A tyrosine on one helix of a bacterial four helix bundle protein is the landmark of the site examined here. The bundle is our target, and the binder is a nanobody of 123 residues. All structures and outcomes that follow are model predictions, and experiments might show different effects on binding.

The target sequence: MTEGNKSKPITSFKDLVIWKTGKELAADIYRITQSFPQEERFGLTDQMRRTSVSIPSNIAEGFNRKYSTDYKKFLYMALGFCGELDTQLEIALMLRLTNPAQIQKVVEKISHESGMLRKLLEKIEASIKERKGLKQKTSFEAPGASPDQT

The starting nanobody: QVQLVETGGGLVQAGGSLRLSCVASGGTLSNYEVGWFRQAPGKERDFVAGIVWIIGLTYYQDSVKGRFTISRDNAKNTVYLQMNSLKPEDTAVYYCKAAVMRHFPGEGGSEVWGRGTLVTVSS

Co-folded model of the target and the binder:
């Protein structure tokens, strides 16, 4: 490691709290669904596990993209999977595959993850809008005369 | 596409150990869940152990907990199954499976199986 680059903020998706929280969510879902009846192996168990892994996976993929518009797209997919996972937990409760005590902390963690994703998305969207506004101002700044002519 | 090859099967006495290897080629396993399944003669293929590659989460069928350990080697694109305290009931063809964990339309059924490796545990 060279001395020329000492200030390194977040340099890997693994440094992101949203990724770490997403990984924790997946581990929680695998634990919860371990007790589901075997007939759910290709049903709700499989769906919940896939959804939960998709959250950190989409965060990681978006982080590795060059463009903010791509990053935004993948973060929105991760946010969507948070909603899907929350819904799947509600369905699991309805079907008596789990109970509120077993999922209370996971539901809170999903809400926390969603909030963090929304905050990051707002920042990214604002940055994209700022770039578009700057680009339009640069194109527009050269008229030099009043636009009003009758 | 990812292709899987299992090795390490053989004949072993009860109480013995074997280590199975599943080597992947034609792609990385980073978006996959990889698992071991086994099929005894005349029986259905049963889950044994799995690992979710990106997060390193491992999980096991109750009958093998404490005796079997699944692990991975990222550099070799390989999944291992260490089988200790083997019993005659563990006799089966062992299969490696990789399934894509991505949630996209049309990808929910994307999975790859190896050809299997025979494990025989003599009493």

Residues are numbered sequentially along each chain, without an antibody numbering scheme. The tyrosine is the target's Y30. In the starting design, the binder's E33, in CDR1, hydrogen-bonds to it, while V52, L57 and Y59 of CDR2 gather around its ring. CDR3 lies along the target's R50, V53 and S54 and reaches E61, M77 and F81. Each mutant carries one substitution and is compared with the baseline, the best design up to that point.

We begin in CDR2 with I55V, which shortens an isoleucine that rests against the target's K23. The mutant is a poorer predicted binder, and the baseline stays. The model finds no reliable pose for it, so there are no new contacts to read. A lysine has a long hydrocarbon stem beneath its charge, and valine may be too short to cover it well.

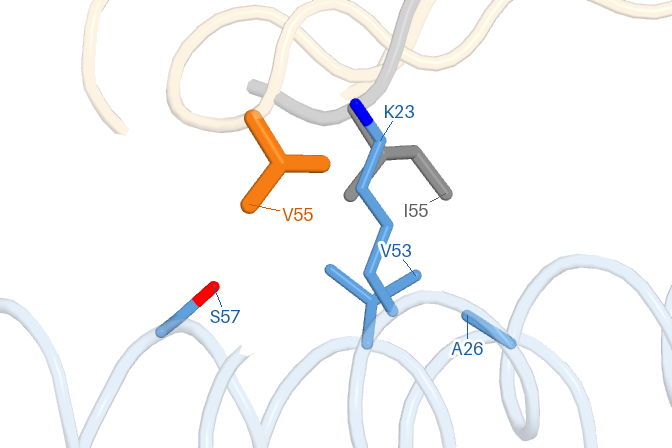
I55V beside the target's K23, A26, V53 and S57, with the old side chain gray, the new one orange and target residues blue. These views use one predicted model apiece and draw its polar contacts as dashes; the text follows the consensus of the predictions, so the two can differ.

V52G removes the side chain of a CDR2 valine lodged against the target's Y30 and V53. Predicted binding is greatly reduced, and we keep the valine. Again the binder cannot be placed with confidence. Glycine probably leaves a gap between two hydrophobic surfaces, and it may also loosen the loop.

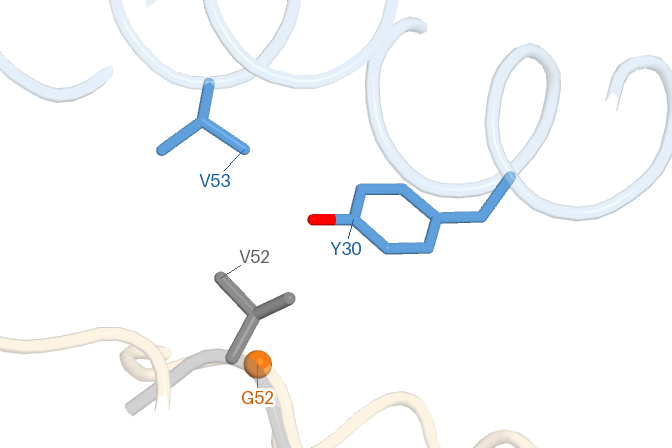
V52G, laid onto the baseline's pose, with the target's Y30 and V53.

E111D shortens an acidic CDR3 residue that has no consistent contact with the target. This substitution is expected to help, and the mutant becomes the baseline. D111 makes no consistent contact either, but the binder's H103 leaves the target's F81, settles against V53 and S54, and hydrogen-bonds to S54. The benefit seems to be indirect, perhaps through a change in the shape of CDR3.

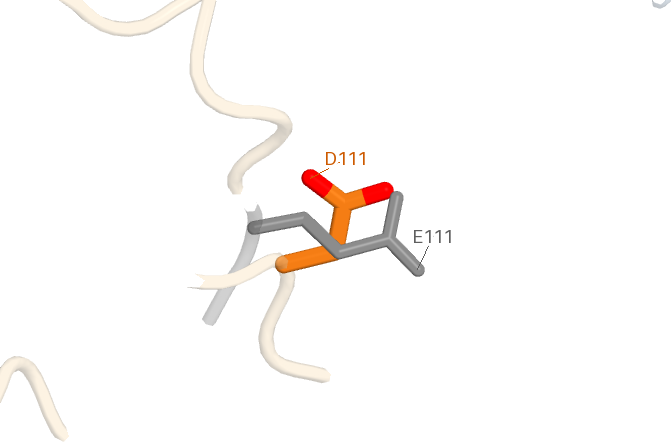
E111D, with no target residue near enough to be drawn.

Now I55V is made in the background of D111. Here the isoleucine touches the target's K23, V53 and P56, and its backbone hydrogen-bonds to K23. The mutant scores far below the baseline and is set aside. It has no dependable pose. Valine has now hurt in two backgrounds, which suggests that the extra carbon of isoleucine is needed to fill this spot.

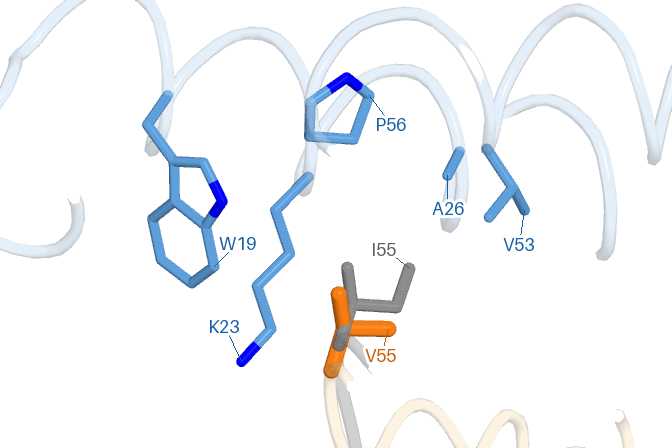
I55V, laid onto the baseline's pose, among the target's W19, K23, A26, V53 and P56.

I55P replaces the same isoleucine, with its contacts to the target's K23, V53 and P56, by a ring closed onto the backbone. We get a much poorer predicted binder, so I55 remains. The pose is once more uncertain. Like valine, proline lacks the reach of isoleucine, and it also restricts the backbone at a position that hydrogen-bonds to the target. Either could contribute.

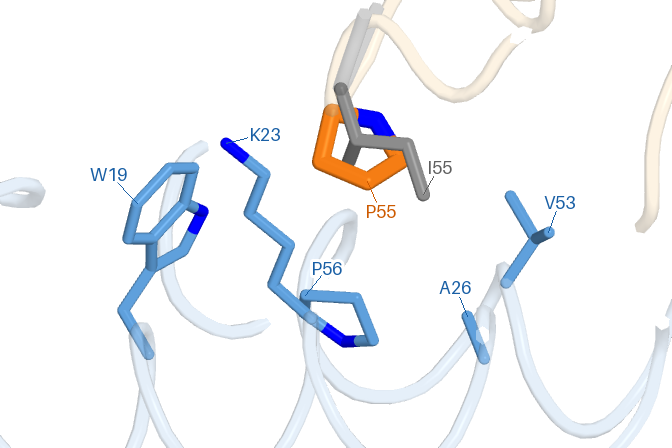
I55P among the target's W19, K23, A26, V53 and P56.

In CDR3, H103 lies against the target's V53, S54 and S57, hydrogen-bonding to S54 through its side chain and to N58 through its backbone. H103A trims it to a methyl group. The substitution is expected to hurt and is not kept. Only the backbone bond to N58 survives, so the side chain was apparently contributing through its packing, its hydrogen bond or both.

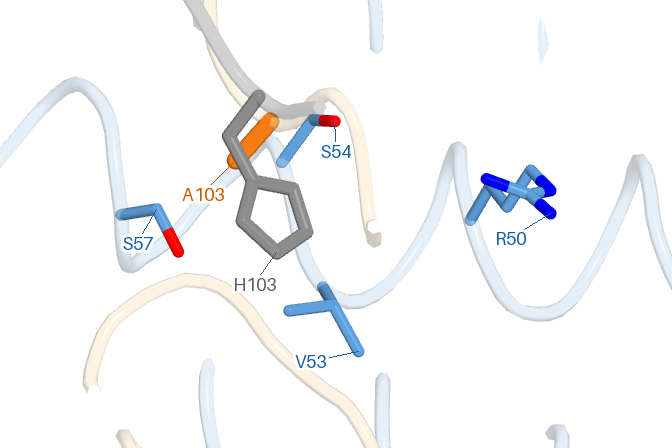
H103A near the target's R50, V53, S54 and S57.

H103R exchanges that histidine, seated by the target's V53, S54 and S57, for a longer, positively charged residue. Predicted binding is improved, and R103 joins D111 in the baseline. The arginine runs along the target's R50 and F81, hydrogen-bonds to T51 and forms a salt bridge with E84, while its backbone bonds to S54 and N58. Elsewhere, the binder's I54 meets the target's F13, E33 loses its packing against Y30, and F104 comes away from S57 and N58. Taken with the alanine result, this suggests that the position rewards a side chain long enough to reach polar partners, with a charge that complements E84.

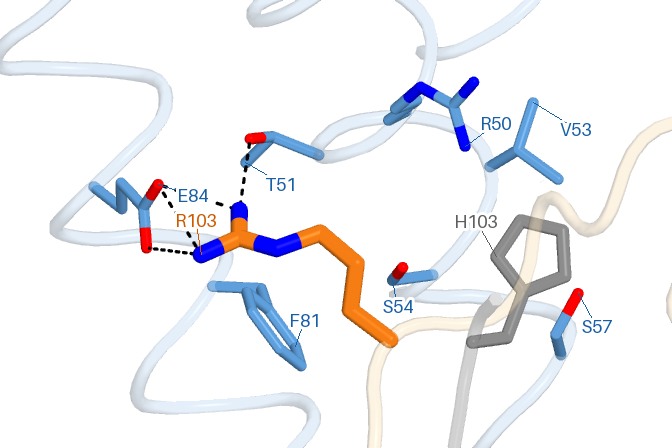
H103R with the target's R50, T51, V53, S54, S57, F81 and E84.

W53F puts a smaller aromatic ring in place of a CDR2 tryptophan that makes no lasting contact with the target. The mutant scores below the baseline, and the tryptophan stays. F53 does not engage the target either, yet other contacts change. The binder's I55 gains the target's A26, P105 gains F81 and D111 forms a salt bridge with R50, while I54 loses F13 and L57 loses A27. These trades do not clearly explain the result, though the tryptophan may help to position its CDR2 neighbors.

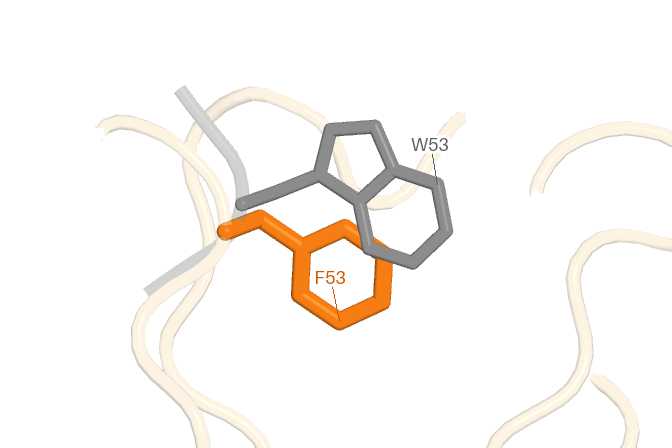
W53F, which has no target residue close enough to show.

Next door, the binder's I54 leans on the target's F13, and I54F enlarges it to an aromatic ring. The mutant is expected to be a weaker binder and is not carried forward. F54 touches the target's W19, S57 and A60 as well as F13, and the binder's F104 picks up E61. The contacts alone do not account for the loss. The ring may fit awkwardly, a reminder that touching more of the target need not mean fitting it better.

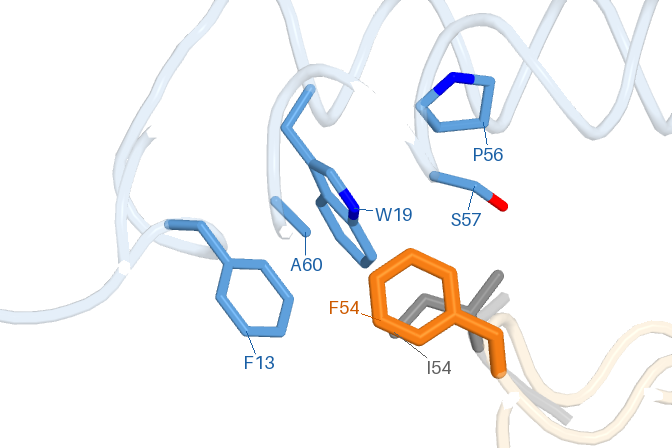
I54F with the target's F13, W19, P56, S57 and A60.

F104G strips the side chain from a CDR3 phenylalanine that sits against the target's F74 and M77. The result is a better predicted binder, and G104 enters the baseline. The glycine only grazes the target's N58 and M77, but the binder's neighboring P105 now contacts K73 and F74. A plausible reading is that a smaller, more flexible residue lets the loop settle so that the proline covers this patch.

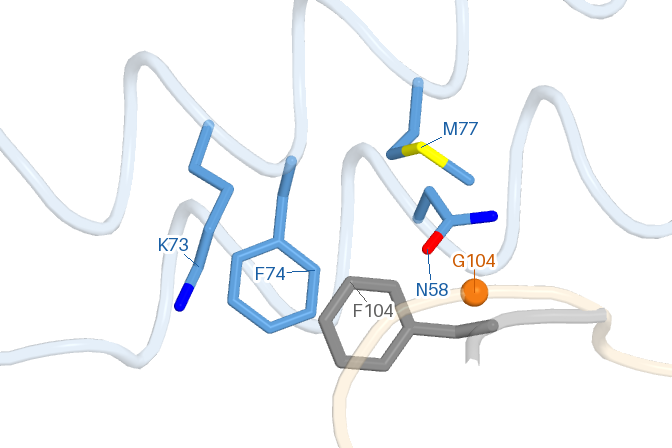
F104G near the target's N58, K73, F74 and M77.

Back in CDR2, Y59F removes the hydroxyl from a tyrosine that lies against the target's Y30. Predicted binding is essentially unchanged, and the baseline retains Y59. The phenylalanine makes the same contact with Y30, so the ring appears to supply whatever this position contributes.

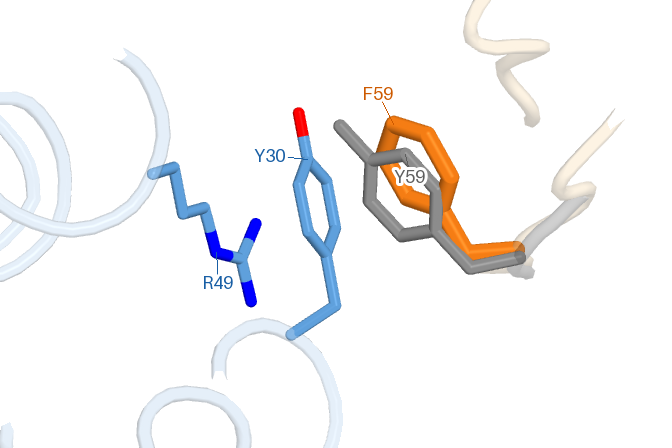
Y59F beside the target's Y30 and R49.

N31I, in CDR1, turns a polar residue that only brushes the target's E61 into a branched hydrophobic one. It is expected to hurt badly, and we keep the asparagine. I31 finds no stable partner, and the binder shifts on the target. Its Y32 gains the target's R50 and V53, and its framework residue F37 gains F42, but V52 loses V53, I54 loses F13 and M101 loses R49. So light an original contact hardly explains this. Asparagine may instead support a CDR1 shape on which the pose depends.

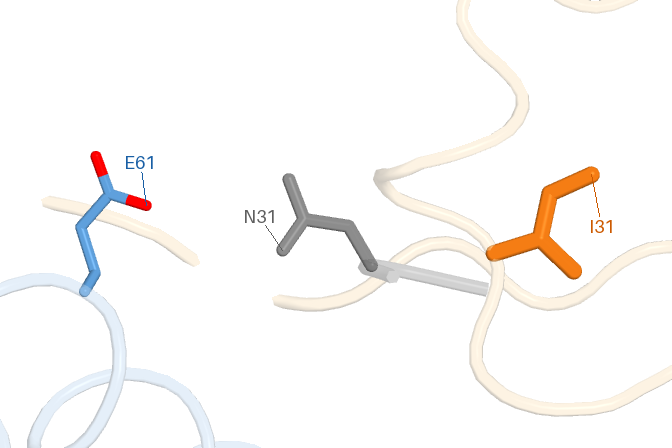
N31I and the target's E61.

The binder's L57, in CDR2, covers the target's A27 and Y30. L57T makes it shorter and partly polar. The mutant is expected to be a far weaker binder and is dropped. Threonine makes only glancing contact with A27 and no longer reaches Y30. It probably lacks the length and shape to span this hydrophobic stretch of helix.

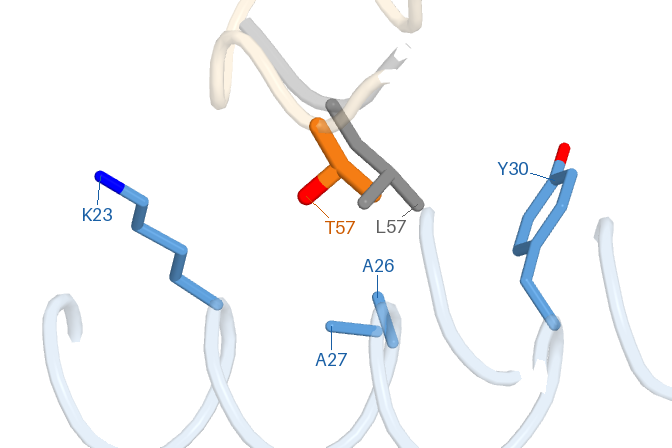
L57T facing the target's K23, A26, A27 and Y30.

V52L adds a carbon to the valine between the target's Y30 and V53 and moves its branch point outward. Predicted binding is reduced, so V52 stays. Leucine keeps both contacts, but the binder's I54 loses the target's F13, as though the larger residue nudges the loop aside. Since glycine also hurts here, the space seems to suit something about the size of valine.

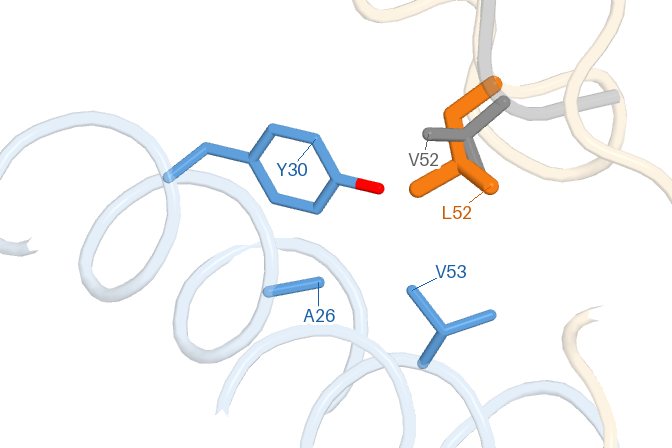
V52L with the target's A26, Y30 and V53.

L57I swaps the leucine over the target's A27 and Y30 for its isomer. This mutant scores far below the baseline, which keeps L57. Isoleucine still touches both residues, and the only contact lost is between the binder's M101 and the target's R49, which does little to explain so large an effect. Isoleucine and threonine both branch at the first side-chain carbon, so that shape may suit the loop or the helix surface poorly.

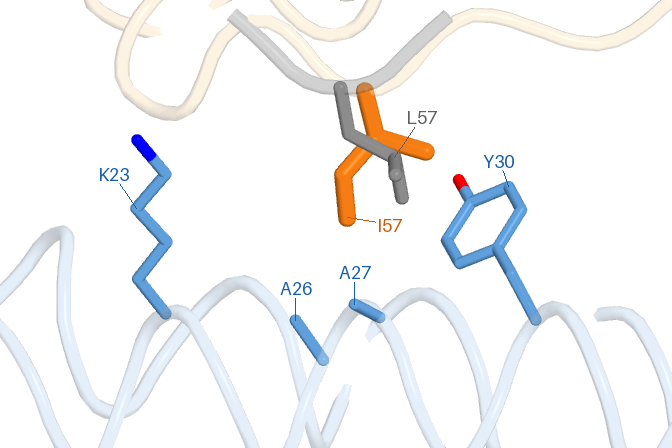
L57I facing the target's K23, A26, A27 and Y30.

In CDR3, R102 stretches across the target's S57, N58 and E61 and hydrogen-bonds to N58. R102G removes its side chain. The mutant is a much poorer predicted binder, and the arginine is retained. Glycine scarcely meets the target's S54 and S57. The likely cost is the lost packing and hydrogen bond, together with the loss of a positive charge near E61, and a second glycine so close to G104 may leave the loop too loose.

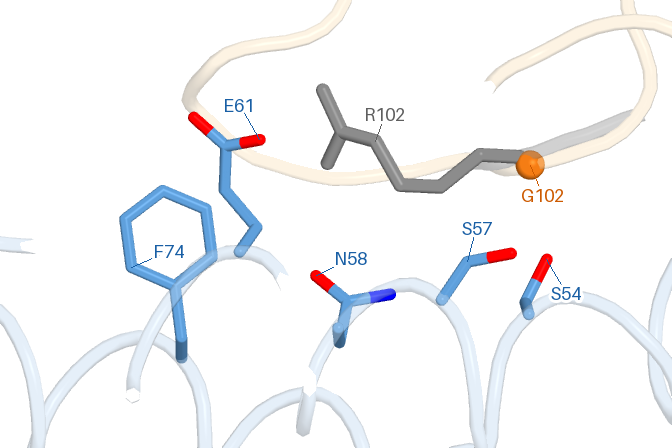
R102G with the target's S54, S57, N58, E61 and F74.

The best design overall therefore carries E111D, H103R and F104G, all in CDR3. It scores far above the starting nanobody, and its interface is predicted with confidence.

The final sequence: QVQLVETGGGLVQAGGSLRLSCVASGGTLSNYEVGWFRQAPGKERDFVAGIVWIIGLTYYQDSVKGRFTISRDNAKNTVYLQMNSLKPEDTAVYYCKAAVMRRGPGEGGSDVWGRGTLVTVSS

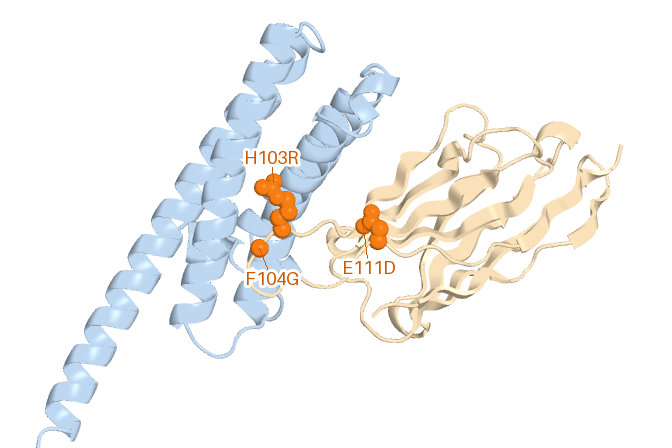
The whole final complex, with the target pale blue, the binder pale orange and the side chains that differ from the start as orange spheres.

What does this target want from a binder? Around its Y30, and nearby at K23, A27, V53 and P56, the predictions favor closely fitted hydrophobic side chains from CDR2: valine at 52, isoleucine at 55 and leucine at 57. Isoleucine is preferred to phenylalanine at 54, against the target's F13, whereas tyrosine and phenylalanine serve about equally at 59. The binder's E33 hydrogen bond to Y30, and the contacts of V100 and M101 around the target's R50, are present in both the starting and final designs but were not probed by substitution.

On the more polar side of the site, the predictions favor long, positively charged residues from CDR3: arginine at 102, along the target's S57, N58 and E61, and arginine at 103, reaching T51, F81 and E84. They favor glycine at 104, with P105 resting on the target's K73, F74 and M77, and aspartate at 111, apparently for an indirect effect on the loop. They weigh against trimming 102 or 103, against changing the size or branching of the aliphatic CDR2 residues, and against assuming that residues such as the binder's N31 and W53 are free to change because they make little contact with the target.